The target is the release factor glutamine methyltransferase from the Asgard group.

Target sequence: MKQKDIEMLLSQVQTFQKPKIELEQYQTPPRIAALILWRAYQLGHIENKTVGDFCCGTGMFGIGAKQLGAKEVSGLEIDKDALEIAKQNAVKLDVDVRFIEEDVRSTKLRFDTVLMNSPFGVQGGIKDQEFLLSALNASDVTYSIHLYQEKNIEFLKKFVENHNKEVKEIIKAEFEIPKIYSFHTKRQHIIKVAIVQSK

Starting minibinder sequence: NAREEAEELRKFIIALLKKRRGSLSPESRELADRLIDVLEKNSSTEEIRREYEKLQDALAENPSENGLLIVLHYWFRRFIDAREAAEQ

Predicted starting complex, target first:
Amino acid sequence: MKQKDIEMLLSQVQTFQKPKIELEQYQTPPRIAALILWRAYQLGHIENKTVGDFCCGTGMFGIGAKQLGAKEVSGLEIDKDALEIAKQNAVKLDVDVRFIEEDVRSTKLRFDTVLMNSPFGVQGGIKDQEFLLSALNASDVTYSIHLYQEKNIEFLKKFVENHNKEVKEIIKAEFEIPKIYSFHTKRQHIIKVAIVQSK
Amino acid sequence: NAREEAEELRKFIIALLKKRRGSLSPESRELADRLIDVLEKNSSTEEIRREYEKLQDALAENPSENGLLIVLHYWFRRFIDAREAAEQ
């Protein structure tokens, strides 16, 4: 199984249907999710591991982790409408993932690996720190996604170190934003994101 | 149905922009306010799209505003799809 095979699998995941103003949800591109999952798999952080998908939304990371041979996968999400879609996706793709309606910031669950895609609107603020801290405390290895900016990366490194862990790897990825014109142009906006492994 | 979905998304996008406008640069804030205005007036789909495209360009050029762009684009695309489906 290759990274591209994971990307194709994840392209079948149905996405958010109902907007929630407080959650600022969006679809993680299958290519970016596959990159995260494949790197974690290559480093031995998925196969035969317990995996937490924090802010799992419609289940993309958790489903991918189970397909890559995770021992047990739990997806935590506060949006029950998204979780219903996540359960449907897991049935459709024939994977066993435990989905739990829960705010990750208050969870008592522990995992070998946590994958987390918190909303970008909270990054860099108090809520971003709470999400990241919860993921760090819940796992031996944490993968998180952030907007790629030098000051955000520097803050992240210090924050992780202040909690007795270390940023082990940062992968730059491109988040493509197509234009919405009446006639679609070839130009796209490219947003850089950082995939951060902390251990 | 498509009409109900378009109405729900219109209200959501207005609320999202109002929530975030205070943190935007002056240029992006002005463009967000213009988009809010055409959305609140329930203007034509083409007029709303044109104002969104101006805001999209501004948000993309300011890295600190890229987070809003990611979220806004996802829901705006669905809004346009629902709006056009309702017009058939």

All structures and outcomes below were computed with a structural model and, although plausible, have not been checked by experiment.

The first step made three swaps in the binder, Gln56→Met, Ile70→Val and Val71→Pro, and gave a predicted loss. Gln56 had hydrogen-bonded to the backbone of target Pro178, which methionine could not do. The shorter Val70 traded target Phe175 and Ile191 for Ile177, while Pro71 only grazed target Glu24 and may have strained the binder's fourth helix. The starting design remained the current lead.

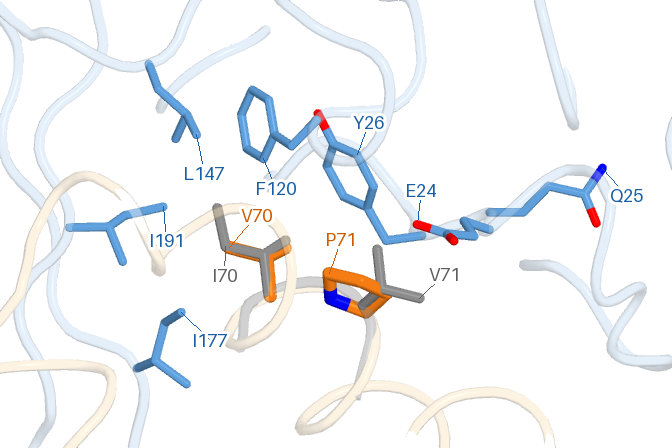
Ile70→Val and Val71→Pro near target Glu24, Tyr26 and Phe120, with old side chains gray, new ones orange and target residues blue. The close-ups each come from a single predicted structure, whose polar contacts are dashed; the discussion ignores those that don't recur across predictions.

Step 2 combined Phe12→His, Tyr52→Phe and Tyr74→Arg, for a large predicted loss. The binder could not be placed reliably, so only the old contacts offered clues. Phe12 had covered target Pro19 to Ile21, and Tyr52 had touched target Ile180. Tyr74 had lain against target Tyr26 and Gln27 while hydrogen-bonding to Thr15 and the Phe16 backbone, a setting that may suit a ring better than a flexible, charged chain.

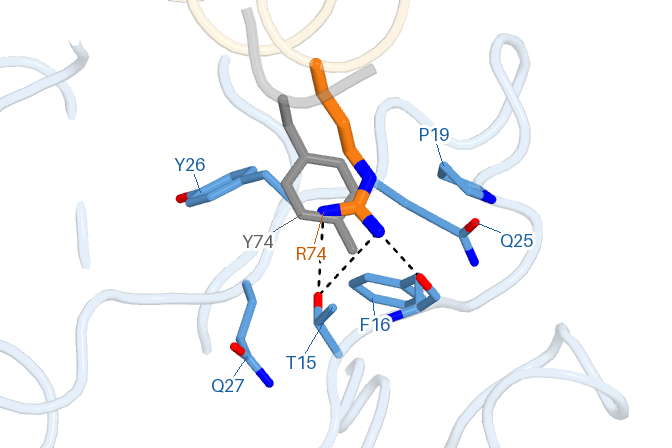
Tyr74→Arg beside target Thr15, Phe16, Tyr26 and Gln27.

Arg20→Glu, Ala60→Glu and Leu69→Phe followed in step 3, and the predicted loss was large. Arg20 had formed a salt bridge with target Glu24; the swap brought like charges together, and the bridge from binder Lys19 vanished too. Repulsion plausibly outweighed the contacts that Glu60 and Phe69 made around target His189.

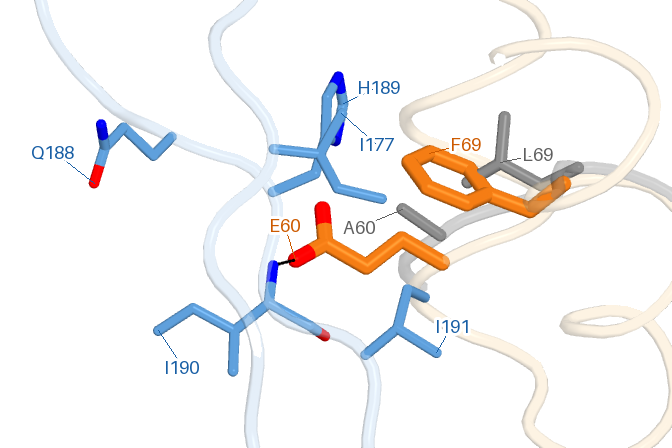
Leu69→Phe and Ala60→Glu near target Ile177, His189 and Ile191.

In step 4, Pro63→Asn, Trp75→Phe and Arg78→Gln produced a large predicted loss, with no dependable model of the complex. Pro63 had contacted target Gln149, and Arg78 target Gln17. Trp75 had spanned target Phe16 to Pro19 and hydrogen-bonded to the Gln25 backbone. Phenylalanine is smaller and lacks the indole NH, which may have contributed.

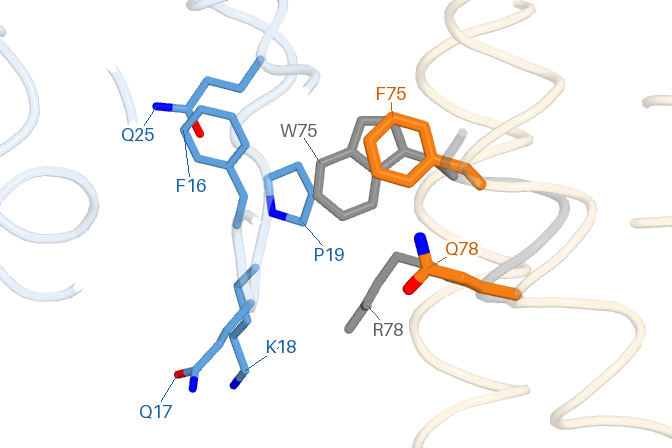
Trp75→Phe and Arg78→Gln alongside target Phe16 to Pro19 and Gln25.

Step 5 introduced Phe12→Pro, Arg49→Lys and Gln56→Asn, at a large predicted loss. Pro12 kept target Ile21 but not Pro19 or Lys20. Binder Leu9 and Lys19 also lost contacts, as might happen if proline distorted the first helix. Lys49 retained only target Tyr181, and the shorter Asn56 bonded to target His189 instead of the Pro178 backbone.

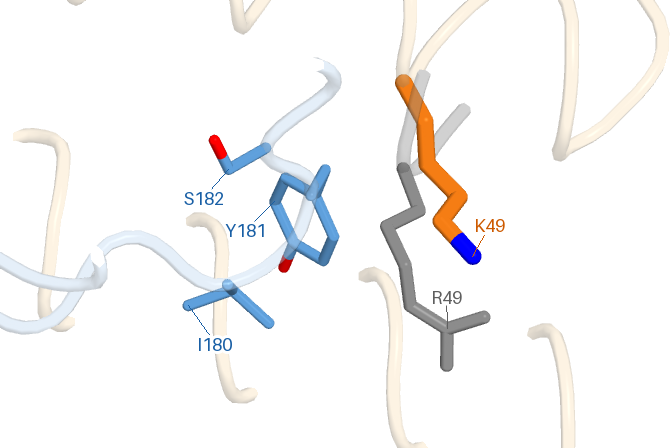
Arg49→Lys next to target Ile180, Tyr181 and Ser182.

With Ala15→Ser, Leu16→Met and Pro63→Ala, step 6 showed a predicted loss. Ser15 and Ala63 preserved the contacts with target Ile21 and Gln149, respectively. Met16, however, no longer touched target Glu24, and binder Lys19 lost its salt bridge to that residue, suggesting a looser fit along the first helix.

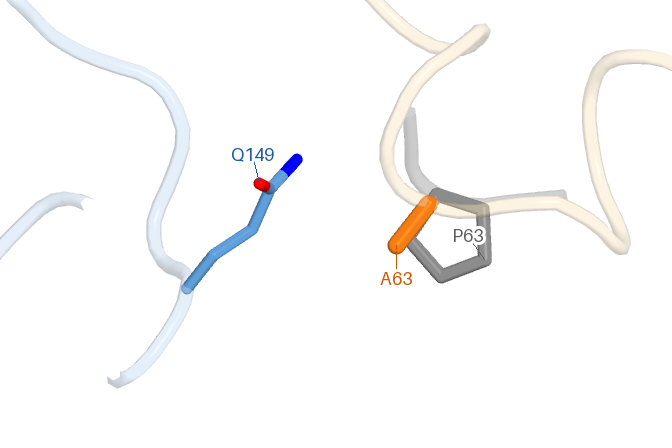
Pro63→Ala beside target Gln149.

Step 7 tried Phe12→Tyr, Leu16→Gln and Ile80→Phe; a large loss was predicted. The polar Gln16 gave up leucine's contacts with target Ile21 and Glu24, Tyr12 reached only target Ile21, and Phe80 found no stable partner. Binder Leu9 also left target Pro19, so poorer nonpolar coverage of this stretch was a likely cause.

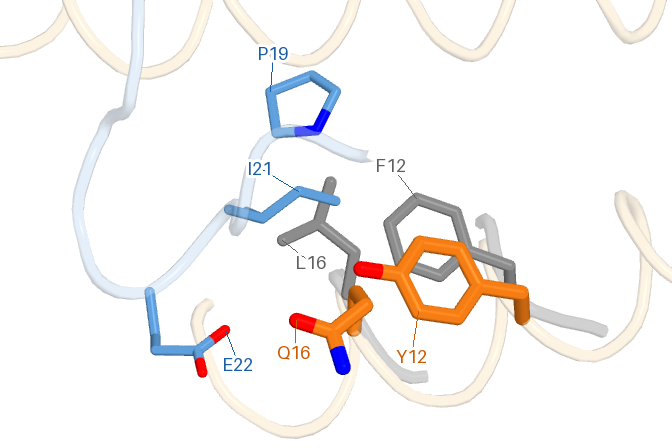
Phe12→Tyr and Leu16→Gln near target Pro19, Ile21 and Glu22, with the old binder overlaid on the new pose.

Glu53→Tyr, Val71→His and Ile80→Glu made up step 8 and led to a large predicted loss. Glu53 had rested on target Ile180 and Tyr181, Ile80 had brushed that same Ile180, and Val71 had met target Glu24. The new arrangement was too uncertain for contacts to explain the result.

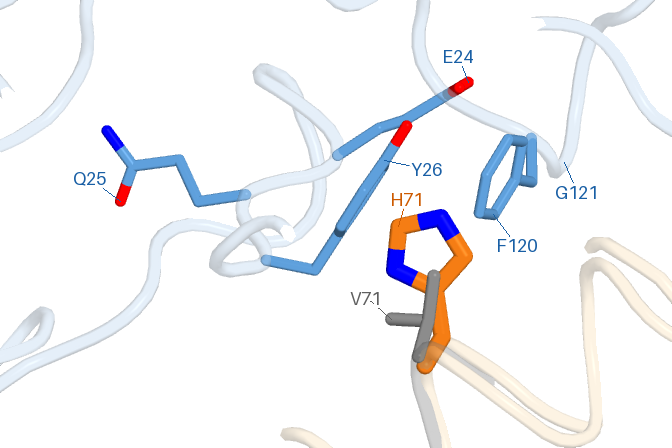
Val71→His near target Glu24, Gln25, Tyr26 and Phe120.

In step 9, Leu16→Val, Arg20→Leu and Leu69→Lys brought a large predicted loss. Leu20 lay against target Val122 and Gln123, the salt bridges to target Glu24 disappeared, and Val16 scarcely reached target Ile21. Lys69 hydrogen-bonded to target His189 but left Ile177. Removing a paired charge and adding one beside nonpolar residues could both have been costly.

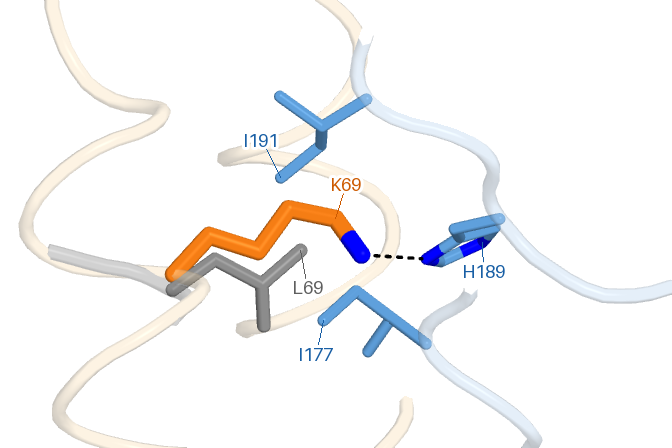
Leu69→Lys among target Ile177, His189 and Ile191.

Step 10 comprised Leu9→Ile, Leu69→Tyr and Trp75→His. The predicted loss was large, and no trustworthy placement emerged. Leu9 and Trp75 had shared target Pro19, while Leu69 had sat against target Ile177 and Ile191. The smaller, more polar histidine may have covered tryptophan's site poorly, although its effect was not isolated.

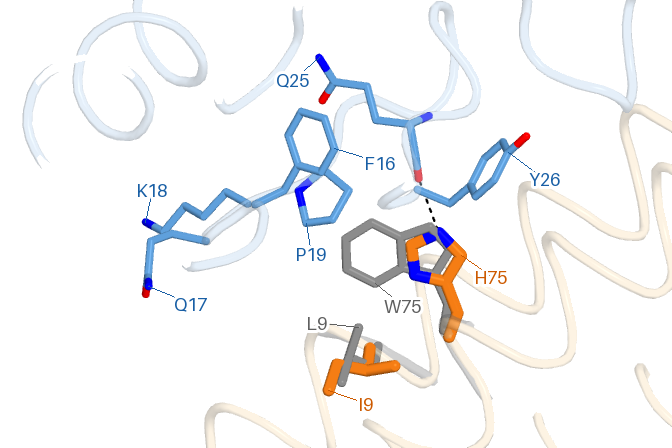
Trp75→His and Leu9→Ile near target Phe16, Pro19 and Gln25.

For Phe12→Tyr, Gln56→Val and Trp75→Ala, in step 11, the model predicted a large loss. Tyr12 kept all of phenylalanine's partners, which pointed toward the other swaps. Ala75 made none of tryptophan's contacts, and Val56 lost the hydrogen bond to target Pro178. Binder Leu9 and Leu16 also withdrew from target Pro19 and Ile21.

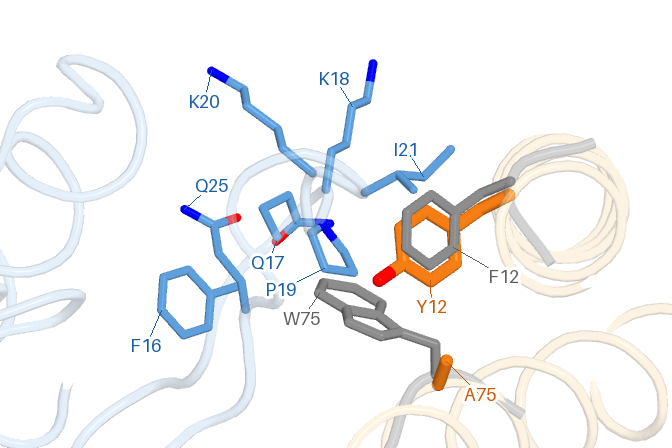
Phe12→Tyr and Trp75→Ala along target Phe16 to Ile21 and Gln25.

Step 12 joined Glu53→Thr, Asn66→Ile and Val71→His, resulting in a predicted loss. Ile66 added a nonpolar contact with target Leu147, but Thr53 largely let go of target Ile180 and Tyr181. His71 still touched target Glu24, yet the salt bridges from binder Lys19 and Arg20 were gone, perhaps because the larger ring crowded them.

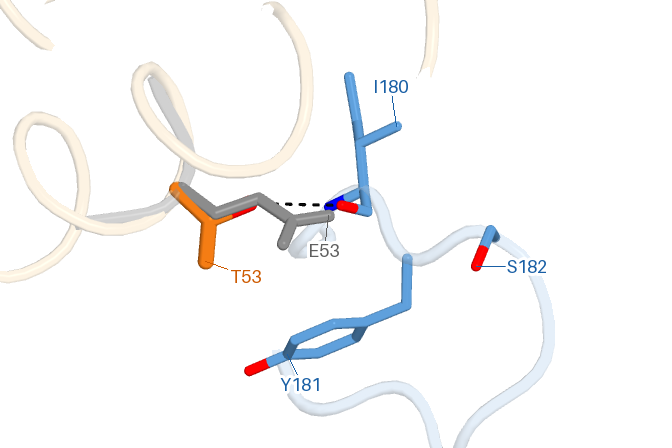
Glu53→Thr beside target Ile180, Tyr181 and Ser182.

Leu69→Tyr, His73→Tyr and Tyr74→Leu gave step 13 a large predicted loss. Tyr73 kept histidine's neighbors but not its hydrogen bond to the target Pro178 backbone. Leu74 lost the bonds to target Thr15 and Phe16, and binder Trp75 lost its bond to target Gln25. New bonds, including one from Tyr69 to target His189, apparently did not compensate.

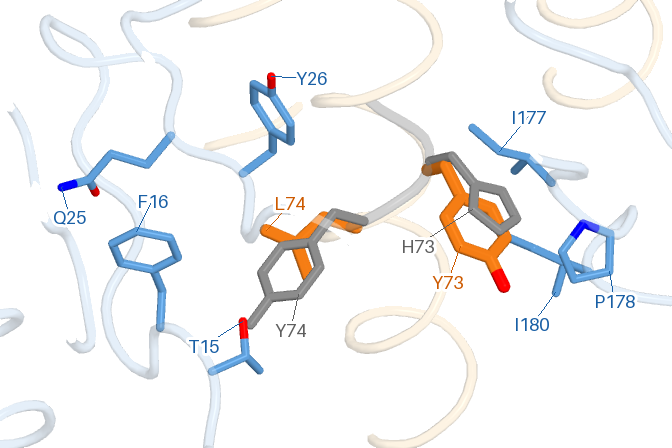
Tyr74→Leu and His73→Tyr near target Thr15, Tyr26, Pro178 and Ile180.

Phe12→Tyr, Arg49→Met and Asn66→Gln came together in step 14 and yielded a predicted gain. Tyr12 stayed on target Pro19 and Ile21, and Gln66 on target Ile191. Met49 offered an uncharged chain to target Ile180 and Tyr181, where binder Ile80 now settled against the former and binder Glu84 hydrogen-bonded to the latter. Better coverage of this largely nonpolar patch may have outweighed contacts shed by binder Tyr74 and Trp75, though no single swap could be credited. All three were carried into the current lead.

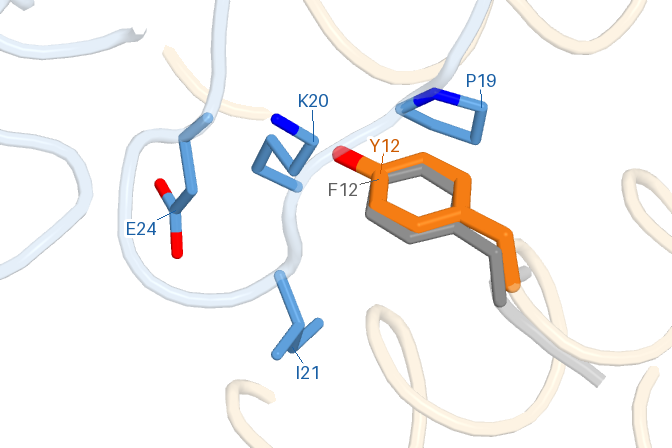
Phe12→Tyr beside target Pro19, Lys20 and Ile21.

Step 15 added Ala15→Asp, Ala60→Ser and Ser64→Leu to that design, with a large predicted loss and no reliable binding geometry. The alanines had touched target Ile21 and His189, respectively, while Ser64 had skimmed target Gln149. A carboxylate facing nonpolar Ile21 was one possible cause.

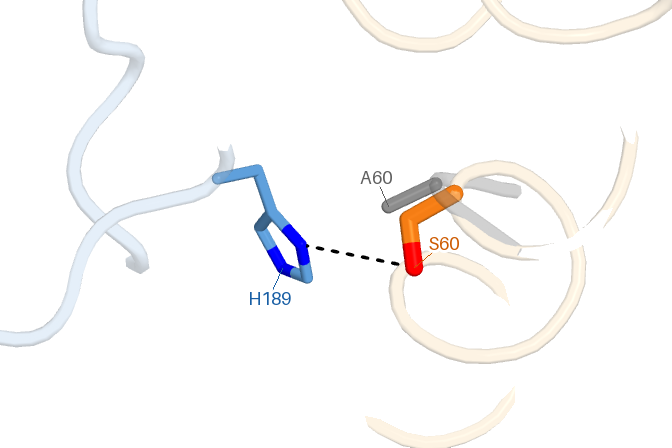
Ala60→Ser next to target His189.

In step 16, Ser64→Tyr, Val71→His and Ile80→Leu caused a large predicted loss relative to the current lead. His71 gained hydrogen bonds to the target backbone at Glu24 and Gln25, whereas Tyr64 made only glancing contact. Leu80 and binder Glu84 both left target Tyr181, and binder Gln56 replaced His73 in bonding to target Pro178. Disturbing this loop may have cost more than the new bonds supplied.

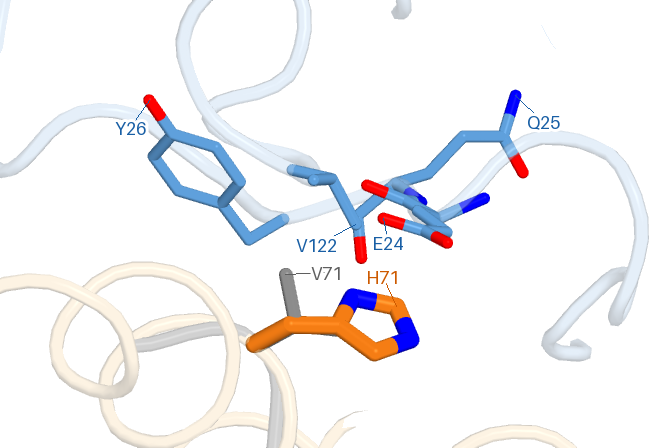
Val71→His near target Glu24, Gln25, Tyr26 and Val122.

Step 17 applied Glu8→Tyr, Ile13→Val and Arg77→Gln, and a gain was predicted. Glu8 had hardly reached target Lys18 and Pro19, whereas Tyr8 lay against both and hydrogen-bonded to the Pro19 backbone. Val13 made no lasting target contact, and Gln77 stayed on target Ile180. Aromatic rings fit well against proline, making Tyr8 a plausible but unproven contributor. The current lead took on all three swaps.

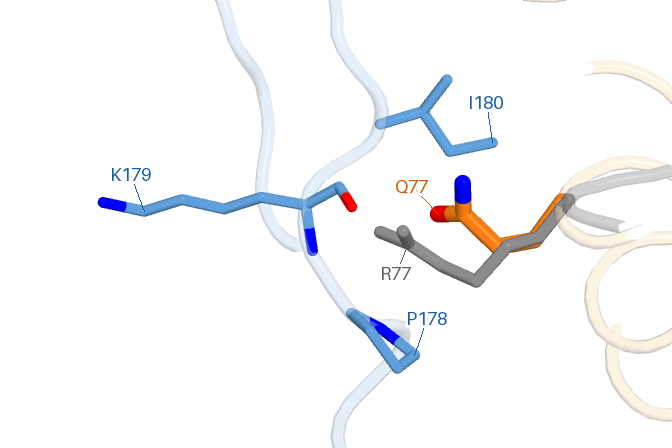
Arg77→Gln beside target Pro178, Lys179 and Ile180.

Glu53→Gly, Tyr74→Ser and Arg78→Gln, in step 18, returned a predicted loss. Binder positions 53 and 78 had little or no target contact before or after. Ser74 lost tyrosine's bond to target Thr15 and most of its contact with Tyr26 and Gln27. Binder His73 and Gln77 also left target Ile180, and the bond to target Pro178 passed from binder His73 to Gln56. The missing ring and glycine's low helix propensity may both have mattered, and the swaps were not kept.

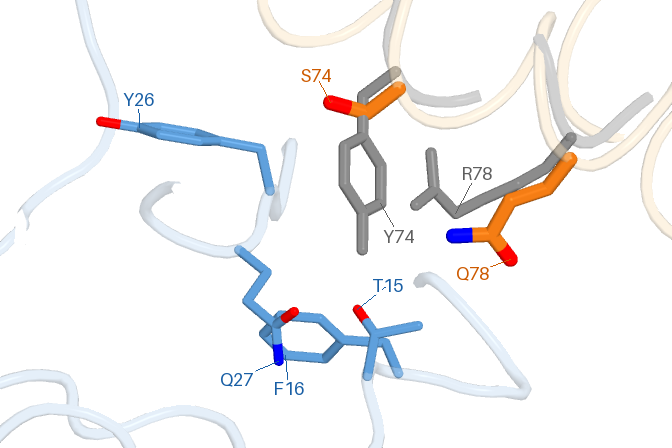
Tyr74→Ser and Arg78→Gln near target Thr15, Phe16, Tyr26 and Gln27.

The best design overall came from step 17. It carried Glu8→Tyr, Phe12→Tyr, Ile13→Val, Arg49→Met, Asn66→Gln and Arg77→Gln, and showed a predicted gain over the start with a confidently modelled interface.

Final sequence: NAREEAEYLRKYVIALLKKRRGSLSPESRELADRLIDVLEKNSSTEEIMREYEKLQDALAENPSEQGLLIVLHYWFQRFIDAREAAEQ

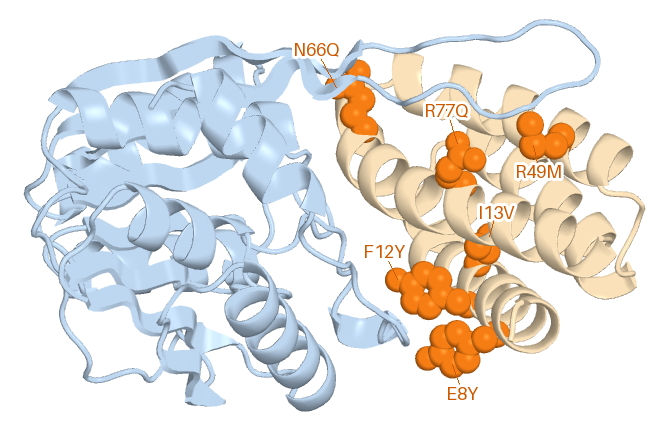
The final complex, with the target pale blue, the binder pale orange and side chains that differ from the start as orange spheres.

Because swaps always came in groups, the preferences of individual positions are inferred. The predictions favored a fourth helix with aliphatic Leu69 and Ile70 against the target surface formed by Tyr26, Phe120, Phe175, Ile177 and Ile191. Beside them, they favored rings that also form hydrogen bonds: binder His73 to the backbone of target Pro178, Tyr74 to target Thr15, and Trp75 to the backbone of target Gln25. On the binder's first helix, they favored aromatic residues at 8 and 12 around target Pro19, nonpolar residues at 15 and 16, and positive charges at 19 and 20 for target Glu24. Target Ile180 and Tyr181 were best served by largely uncharged neighbors, including binder Met49, Tyr52, Phe76 and Gln77.

The predictions disfavored designs that shrank binder Tyr74 or Trp75, put an aromatic or charged residue at 69, placed histidine at 71, introduced proline at 12 or 71, or made position 15 or 20 acidic. Extra hydrogen bonds did not rescue predicted binding in any design that gave up the salt bridges to target Glu24.